Researcher: How does a nanobody grip a helical surface that mixes acidic and basic side chains with small patches of alanine and leucine? The target is a DUF465 domain-containing protein from Acidobacteriota, possibly just one domain of it.

Target: MPSRPSLPTFPSAAGGAACQSVRGGLTDEEVAIAREIRALKEEERALRRALREAERDQRPALQARLAALRAQGLELVARREEARHRRMVLLGHEAP

Starting nanobody: EVQLVESGGGLVQAGGSLRLSCVASGIDIRGSIMAWYRQPPGNERDWVATIGRRGAGYADSVKGRFTVSRDNAKNTLYLQMNSLEPEDTATYYCWDLNDDIWGQGTLVTVSS

In silico complex, binder last:
Amino acid sequence: MPSRPSLPTFPSAAGGAACQSVRGGLTDEEVAIAREIRALKEEERALRRALREAERDQRPALQARLAALRAQGLELVARREEARHRRMVLLGHEAP
Amino acid sequence: EVQLVESGGGLVQAGGSLRLSCVASGIDIRGSIMAWYRQPPGNERDWVATIGRRGAGYADSVKGRFTVSRDNAKNTLYLQMNSLEPEDTATYYCWDLNDDIWGQGTLVTVSS
């Protein structure tokens, strides 16, 4: 049940679609989410290594942390799809 | 009572080095699974490094520059940070897996 502490409510940034750029066909938002997914996969790999060599009493906490990372990963994938859709709307390829 | 206390943060020029400390009390850190996270200003907390029984893993953004280690005699976890860059500016937190607790954090500011 460990969870990542979150920041207080983030101030709303002026930075919607008008501030984004496209890099290699992706927006800055999409690039940032992709980097988050990569970092999360790297953390998961480190924890899986730790799990293979963990003492018996450490295993439930490791498994719970891995489950939390997998849930975060599913959320990030959904956010990436939303960001992709926003890009397609800006380009006139999809409806809002 | 389990407590983690981070220290060693400060203002440093780009390219510089700092060593962060996390002193644990109420637990023996030998063999414990512990991690460093950082929270850049205005952003969510990011994973930096994890240390287990036999080794450590690092985020790609810090590999080759940061090293996590332990001093069992002092019950202290360290993060050696070299070749610091402005994007390393953050509050750094030590975390213990089993107790799911964090220290208060130590601020690192890297100026250009």
């Amino acid at each position: 049940m460990p969870s990542r502490p979150s920041l207080p409510t983030f101030p709303s940034a002026a930075g919607g679609a008008a501030c984004q750029s496209v890099r290699g066909g992706l927006t800055d938002e999409e690039v940032a989410i992709a980097r988050e997914i990569r970092a999360l996969k790297e953390e998961e790999r480190a924890l899986r290594r730790a799990l293979r060599e963990a003492e018996r009493d450490q295993r439930p906490a490791l498994q719970a942390r891995l489950a939390a990372l997998r849930a975060q990963g599913l959320e990030l994938v959904a956010r990436r799809e939303e960001a992709r859709h926003r890009r397609m709307v800006l380009l006139g390829h999809e409806a809002p | 009572e389990v407590q983690l206390v981070e220290s060693g943060g400060g203002l440093v020029q780009a390219g510089g080095s700092l060593r962060l400390s996390c002193v644990a009390s109420g637990i023996d850190i030998r063999g414990s699974i512990m991690a460093w996270y950082r929270q850049p200003p205005g952003n969510e907390r990011d994973w930096v490094a994890t240390i287990g029984r036999r080794g450590a893993g690092y985020a790609d953004s810090v590999k080759g520059r940061f090293t996590v280690s332990r001093d069992n005699a002092k019950n202290t976890l360290y993060l050696q940070m070299n070749s610091l860059e402005p994007e390393d500016t953050a509050t750094y937190y030590c975390w213990d897996l089993n107790d799911d607790i964090w220290g208060q954090g130590t601020l690192v500011t890297v100026s250009s």

Modeller: Every structure and binding effect here is a computational prediction, not a measurement. Numbering runs sequentially along each chain, without an antibody scheme.

Researcher: In the binder's CDR2, R53 lies against target E55 and forms a salt bridge with it. Does R53->I improve or worsen predicted binding?

Modeller: It worsens it greatly, leaving no reliable pose. Isoleucine cannot pair with glutamate, so it probably removes an anchor.

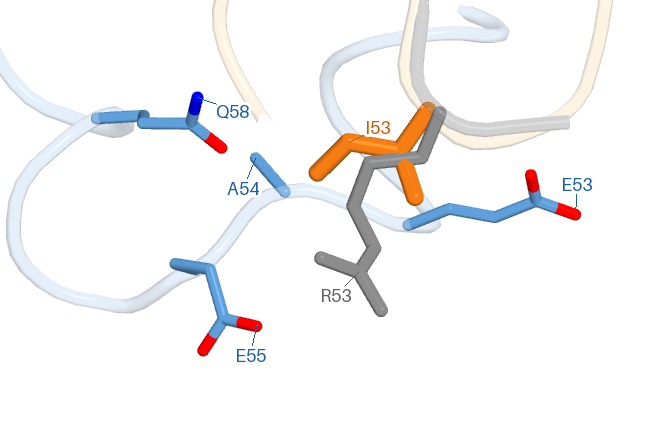
R53->I overlaid on the earlier pose near target E53, A54, E55 and Q58, with the old side chain gray, the new one orange and target residues blue. Here and below, any dashes link polar atoms that lie close in one sampled model; the text follows the consensus of the predictions, so the two can differ.

Researcher: Binder I33, in CDR1, rests against target Q58 and L62. Is binding preserved in the I33->W variant?

Modeller: No, it is predicted to fall sharply, and the complex becomes uncertain. The indole ring may be too bulky here.

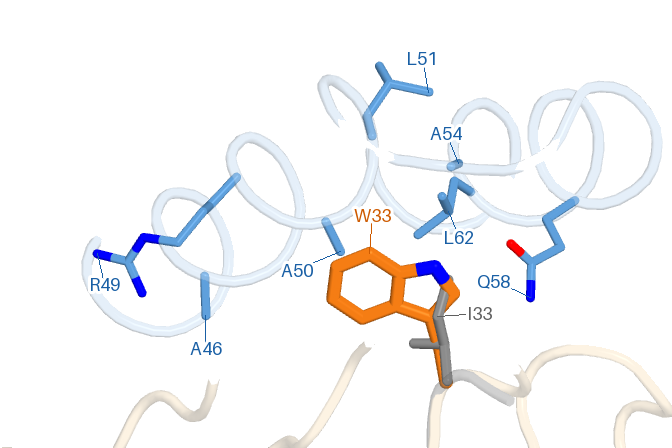
I33->W overlaid on the earlier pose, near target A50, Q58 and L62.

Researcher: Take I33->M with G57->Q and Y58->M in CDR2. Binder G57 grazes target A46 and R49, while Y58 has no lasting contact. Is the interaction likely to be reinforced?

Modeller: No, likely badly undermined. No dependable pose emerges, and the contacts don't identify which substitution is responsible.

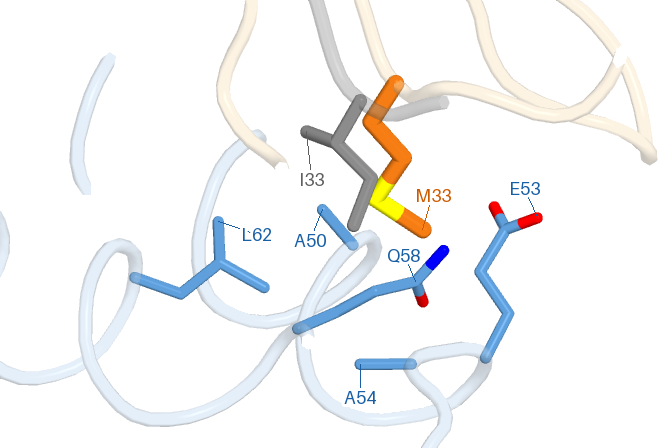
I33->M near target A50, Q58 and L62.

Researcher: Binder G31, in CDR1, hydrogen-bonds through its backbone to target Q58, and L97, in CDR3, meets target A61 and L62. Do G31->F, I33->M and L97->I together cost us binding?

Modeller: Yes, much predicted binding is lost, along with any clear pose. Reshaping side chains on both sides of target L62 may spoil the fit, though no single substitution can be blamed.

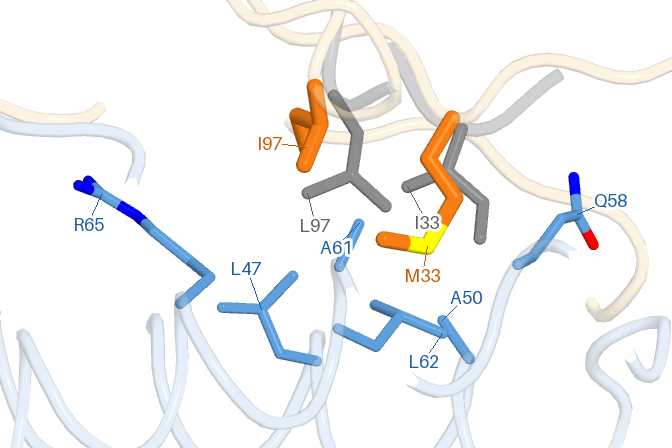
I33->M and L97->I overlaid on the earlier pose, near target Q58, A61 and L62.

Researcher: Binder R54, in CDR2, forms a salt bridge with target E53, and D100, in CDR3, touches target P2. Is complex formation favoured by R54->G, Y58->H and D100->G?

Modeller: Strongly disfavoured in the prediction, with no settled arrangement. The glycines remove contacting side chains and may also loosen both loops.

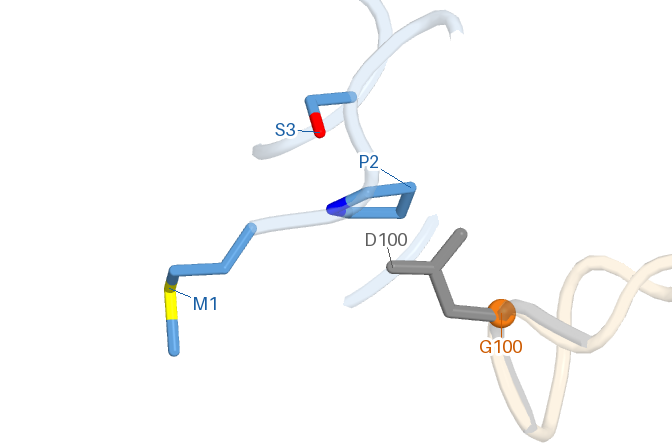
D100->G overlaid on the earlier pose, beside target M1, P2 and S3.

Researcher: Binder W95, in CDR3, lies against target R65. Does W95->D, together with G31->T, improve or worsen binding?

Modeller: It worsens predicted binding greatly, and no trustworthy pose remains. Aspartate could in principle pair with arginine, but probably cannot replace the ring's broad surface. The threonine's share is unknown.

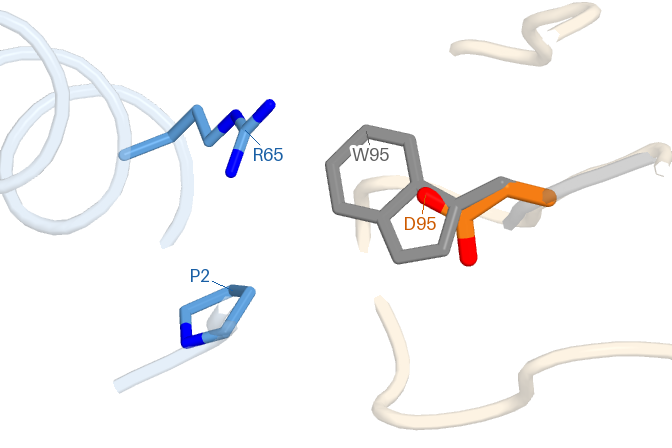
W95->D overlaid on the earlier pose, near target P2 and R65.

Researcher: Is binding preserved with Y58->P and L97->E, replacing the binder's noncontacting tyrosine and its leucine against target A61 and L62?

Modeller: No, it is expected to drop steeply, with the placement unresolved. Glutamate would bring charge to a nonpolar patch, and proline could distort the backbone.

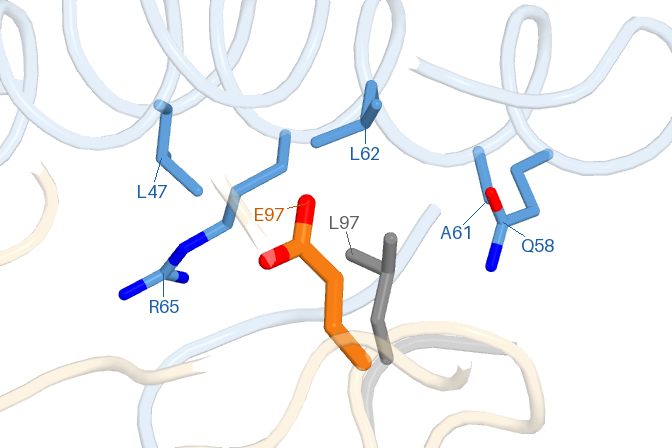
L97->E overlaid on the earlier pose, near target A61, L62 and R65.

Researcher: In CDR2, binder T50 brushes target A46 and L47, and A56 brushes target R49. Are T50->L, R53->Y and A56->D likely to reinforce the interaction?

Modeller: No, they likely undermine it, and the pose is uncertain. Losing the salt bridge to target E55 may contribute, as with isoleucine.

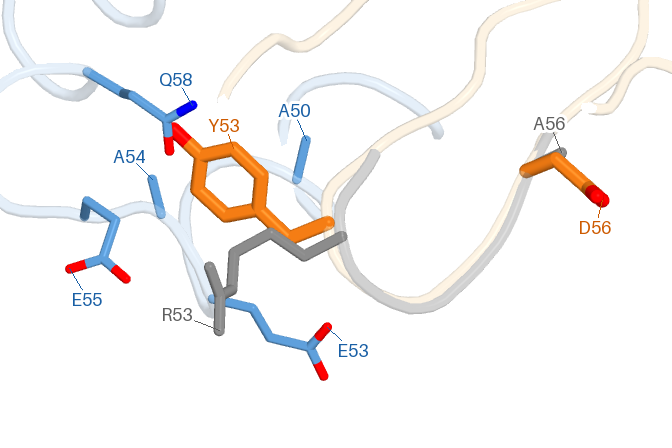
R53->Y and A56->D overlaid on the earlier pose, near target A50, E53 and E55.

Researcher: Does R54->E, reversing the binder charge paired with target E53, cost us anything?

Modeller: Yes, a large predicted loss, with no convincing pose. The neighbouring glutamates would probably repel each other.

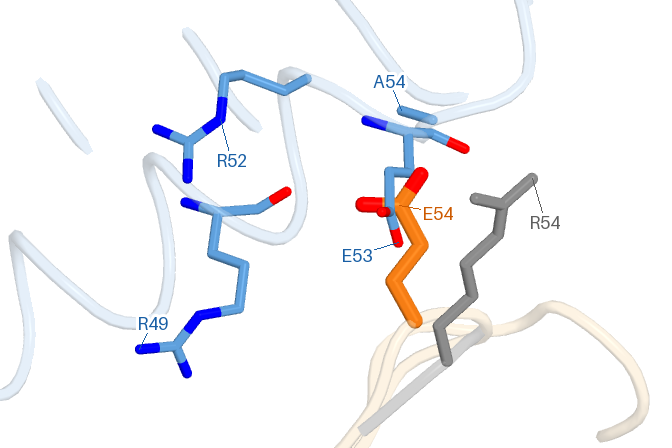
R54->E overlaid on the earlier pose, near target R49, R52 and E53.

Researcher: Still on the starting design, is complex formation favoured by G31->R and G57->D? Those glycines offer only the backbone bond to target Q58 and a glancing touch on target A46 and R49.

Modeller: Favoured, by the prediction, making this the best design so far. Binder R31 keeps the backbone bond and forms a salt bridge with target D57. The binder's own D57 settles against target A46 and pairs with R49. Charge matching plausibly outweighs the lost framework contacts with target P5.

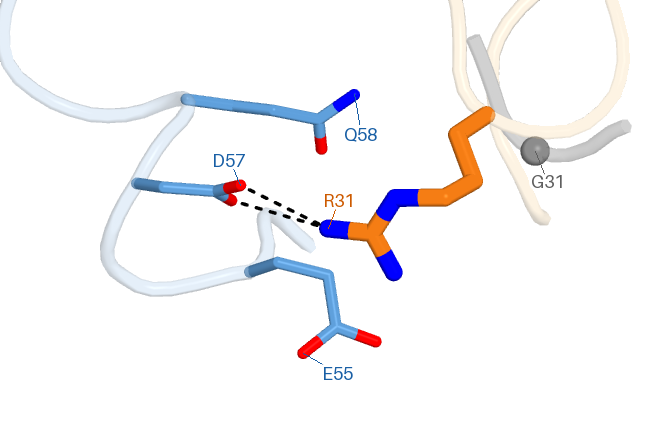
G31->R near target E55, D57 and Q58.

Researcher: From that design, does R31->T, replacing the partner of target D57, improve or worsen binding?

Modeller: It worsens the computed binding, so R31 stays. Threonine keeps the backbone bond to target Q58 but loses the salt bridge, suggesting that the arginine side chain itself helps.

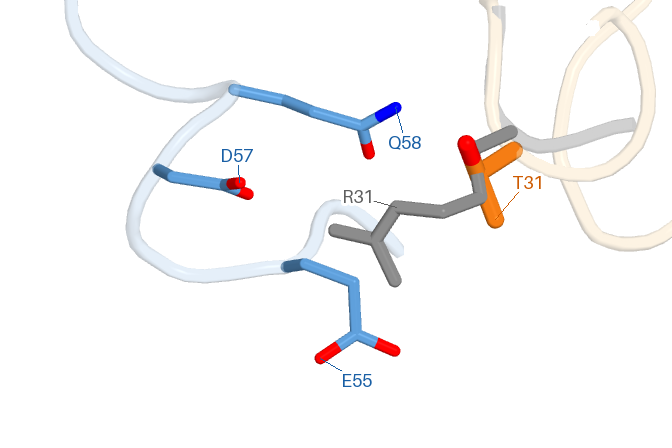
R31->T near target E55, D57 and Q58.

Researcher: Binder G55, in CDR2, only skims target R49. Is binding preserved with G55->H?

Modeller: Preserved and improved in the model, so this becomes the best design so far. Histidine lies against target R49 and E53 and hydrogen-bonds to E53, probably filling space that glycine leaves empty. The pose also shifts: the framework gains contacts with target L7, F10 and P11, while binder R31 loses its salt bridge and L97 leaves target A61 and R65.

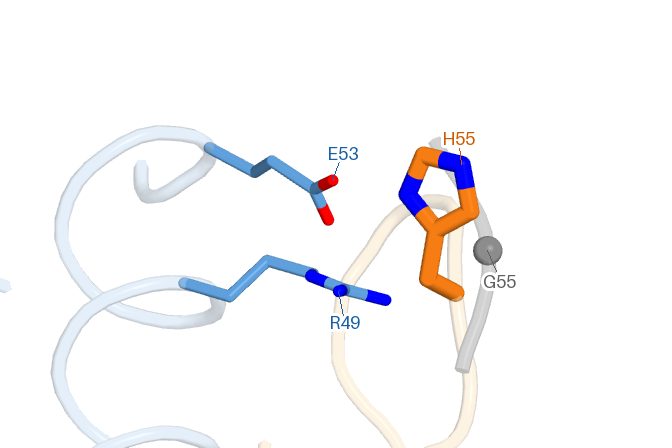
G55->H beside target R49 and E53.

Researcher: Binder R54 now rests on target E53 with a backbone hydrogen bond, and S32, in CDR1, grazes target Q58. Are S32->N and R54->N likely to reinforce the interaction?

Modeller: No, they likely undermine it. Both asparagines make only faint contact. Binder I33 gains target A50, but binder R53 stops resting on target E53, A54 and E55, so CDR2 seems to loosen.

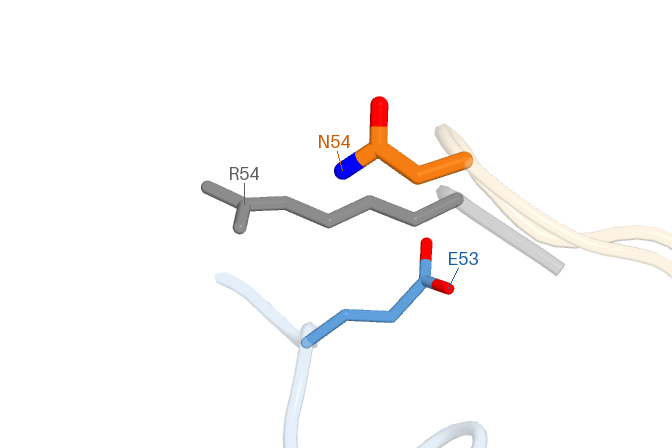
R54->N beside target E53.

Researcher: Binder I29, in CDR1, has no persistent contact, I33 meets target Q58 and L62, and N98, in CDR3, brushes target Q58 and A61. Do I29->V, I33->T and N98->V cost us anything?

Modeller: No, predicted binding rises, and all are carried into the best design so far. V29 remains out of contact, T33 keeps target L62, and V98 covers target Q58 and L62. Binder R31 regains target D57, while L97 trades target L62 for a backbone bond to R65. Valine plausibly suits the leucine better than asparagine does, but no substitution is isolated.

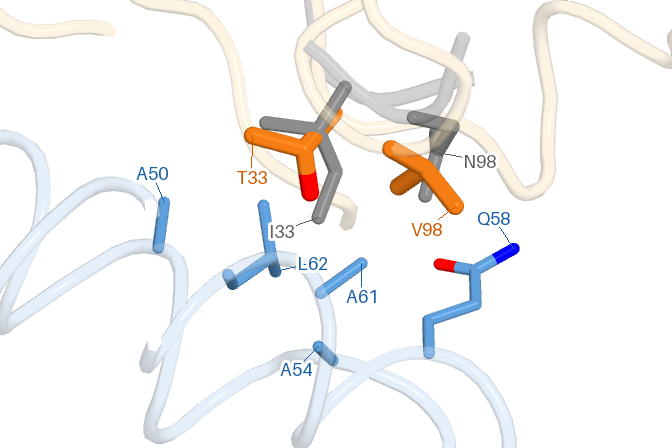
I33->T and N98->V near target Q58, A61 and L62.

Researcher: Binder R53 lies along target E53, A54 and E55, both it and R54 make backbone bonds to E53, and S32 still grazes target Q58. Is complex formation favoured by S32->V, R53->H and R54->T?

Modeller: Heavily disfavoured in the model, with no credible pose. Removing both arginines probably weakens attraction to this acidic stretch.

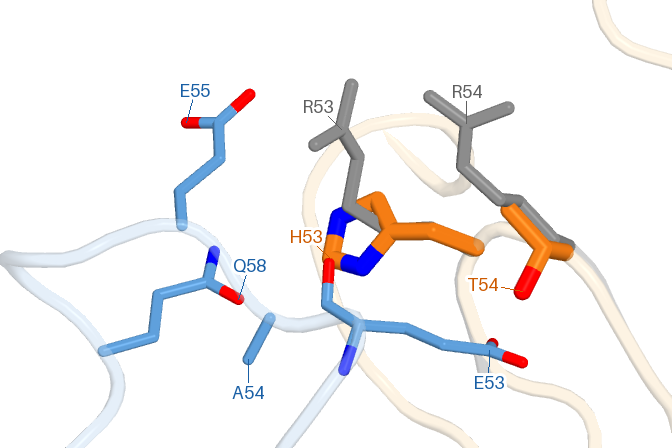
R53->H and R54->T overlaid on the earlier pose, near target E53, A54, E55 and Q58.

Researcher: With those same starting contacts, do S32->N and R54->N improve or worsen the current design?

Modeller: Neither; the prediction looks neutral, and they are not kept. Binder N54 retains the backbone bond to target E53, and N32 hydrogen-bonds to target Q58. That may offset the losses of binder R31's bond to Q58, V98's contact with L62 and D100's salt bridge to R65. The pair's effect evidently depends on the surrounding design.

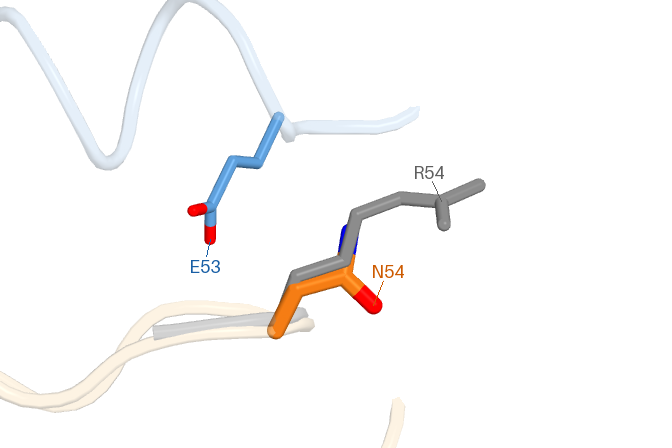
R54->N next to target E53.

Researcher: Binder D57 rests on target A46 and pairs with R49. Is binding preserved with D57->N?

Modeller: Yes, essentially preserved in the prediction, and aspartate stays. Asparagine keeps the A46 contact without the salt bridge, so shape may matter more than charge here.

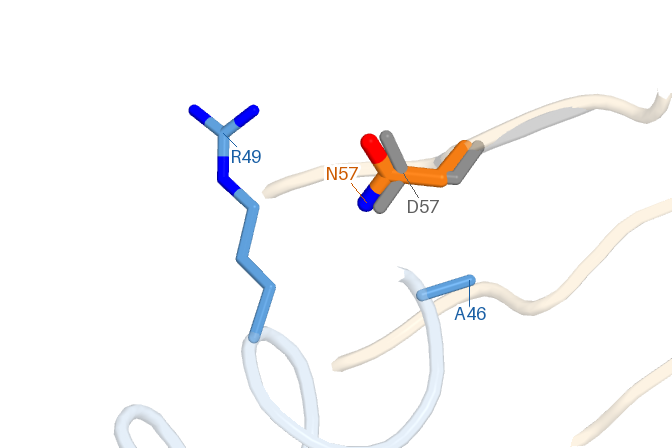
D57->N near target A46 and R49.

Researcher: Which design is best overall?

Modeller: The one carrying I29->V, G31->R, I33->T, G55->H, G57->D and N98->V. Its predicted binding is far better than the start's, with a confidently modelled interface.

Final nanobody: EVQLVESGGGLVQAGGSLRLSCVASGIDVRRSTMAWYRQPPGNERDWVATIGRRHADYADSVKGRFTVSRDNAKNTLYLQMNSLEPEDTATYYCWDLVDDIWGQGTLVTVSS

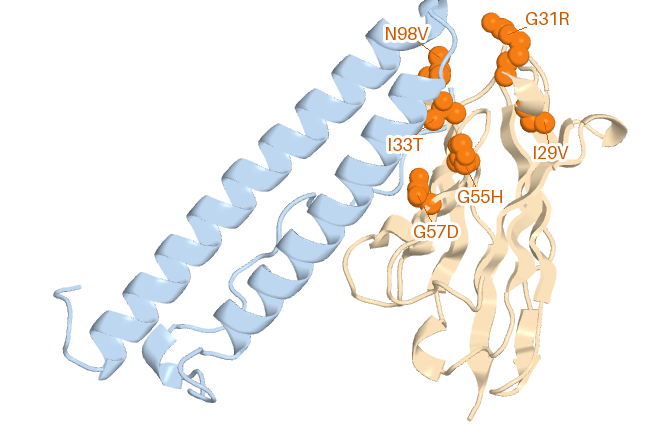
The final complex, with the target pale blue, the binder pale orange and side chains that differ from the start as orange spheres.

Researcher: What does this target want from a binder?

Modeller: The predictions favour arginines at binder positions 31 and 53, facing the target's acidic stretch from E53 to D57, and histidine at 55, against target R49 and E53. Position 57 accepts aspartate or asparagine against target A46. Compact side chains such as binder T33 and V98 suit target L62, and binder D100 pairs with target R65. The framework aromatics Y37 and W47 hold the region around target E43, though neither is varied.

The predictions argue against tryptophan at binder position 33, glutamate at 54 and replacing R53. More tentatively, since these changes come in combinations, they also discourage acidic side chains in place of binder W95 or L97.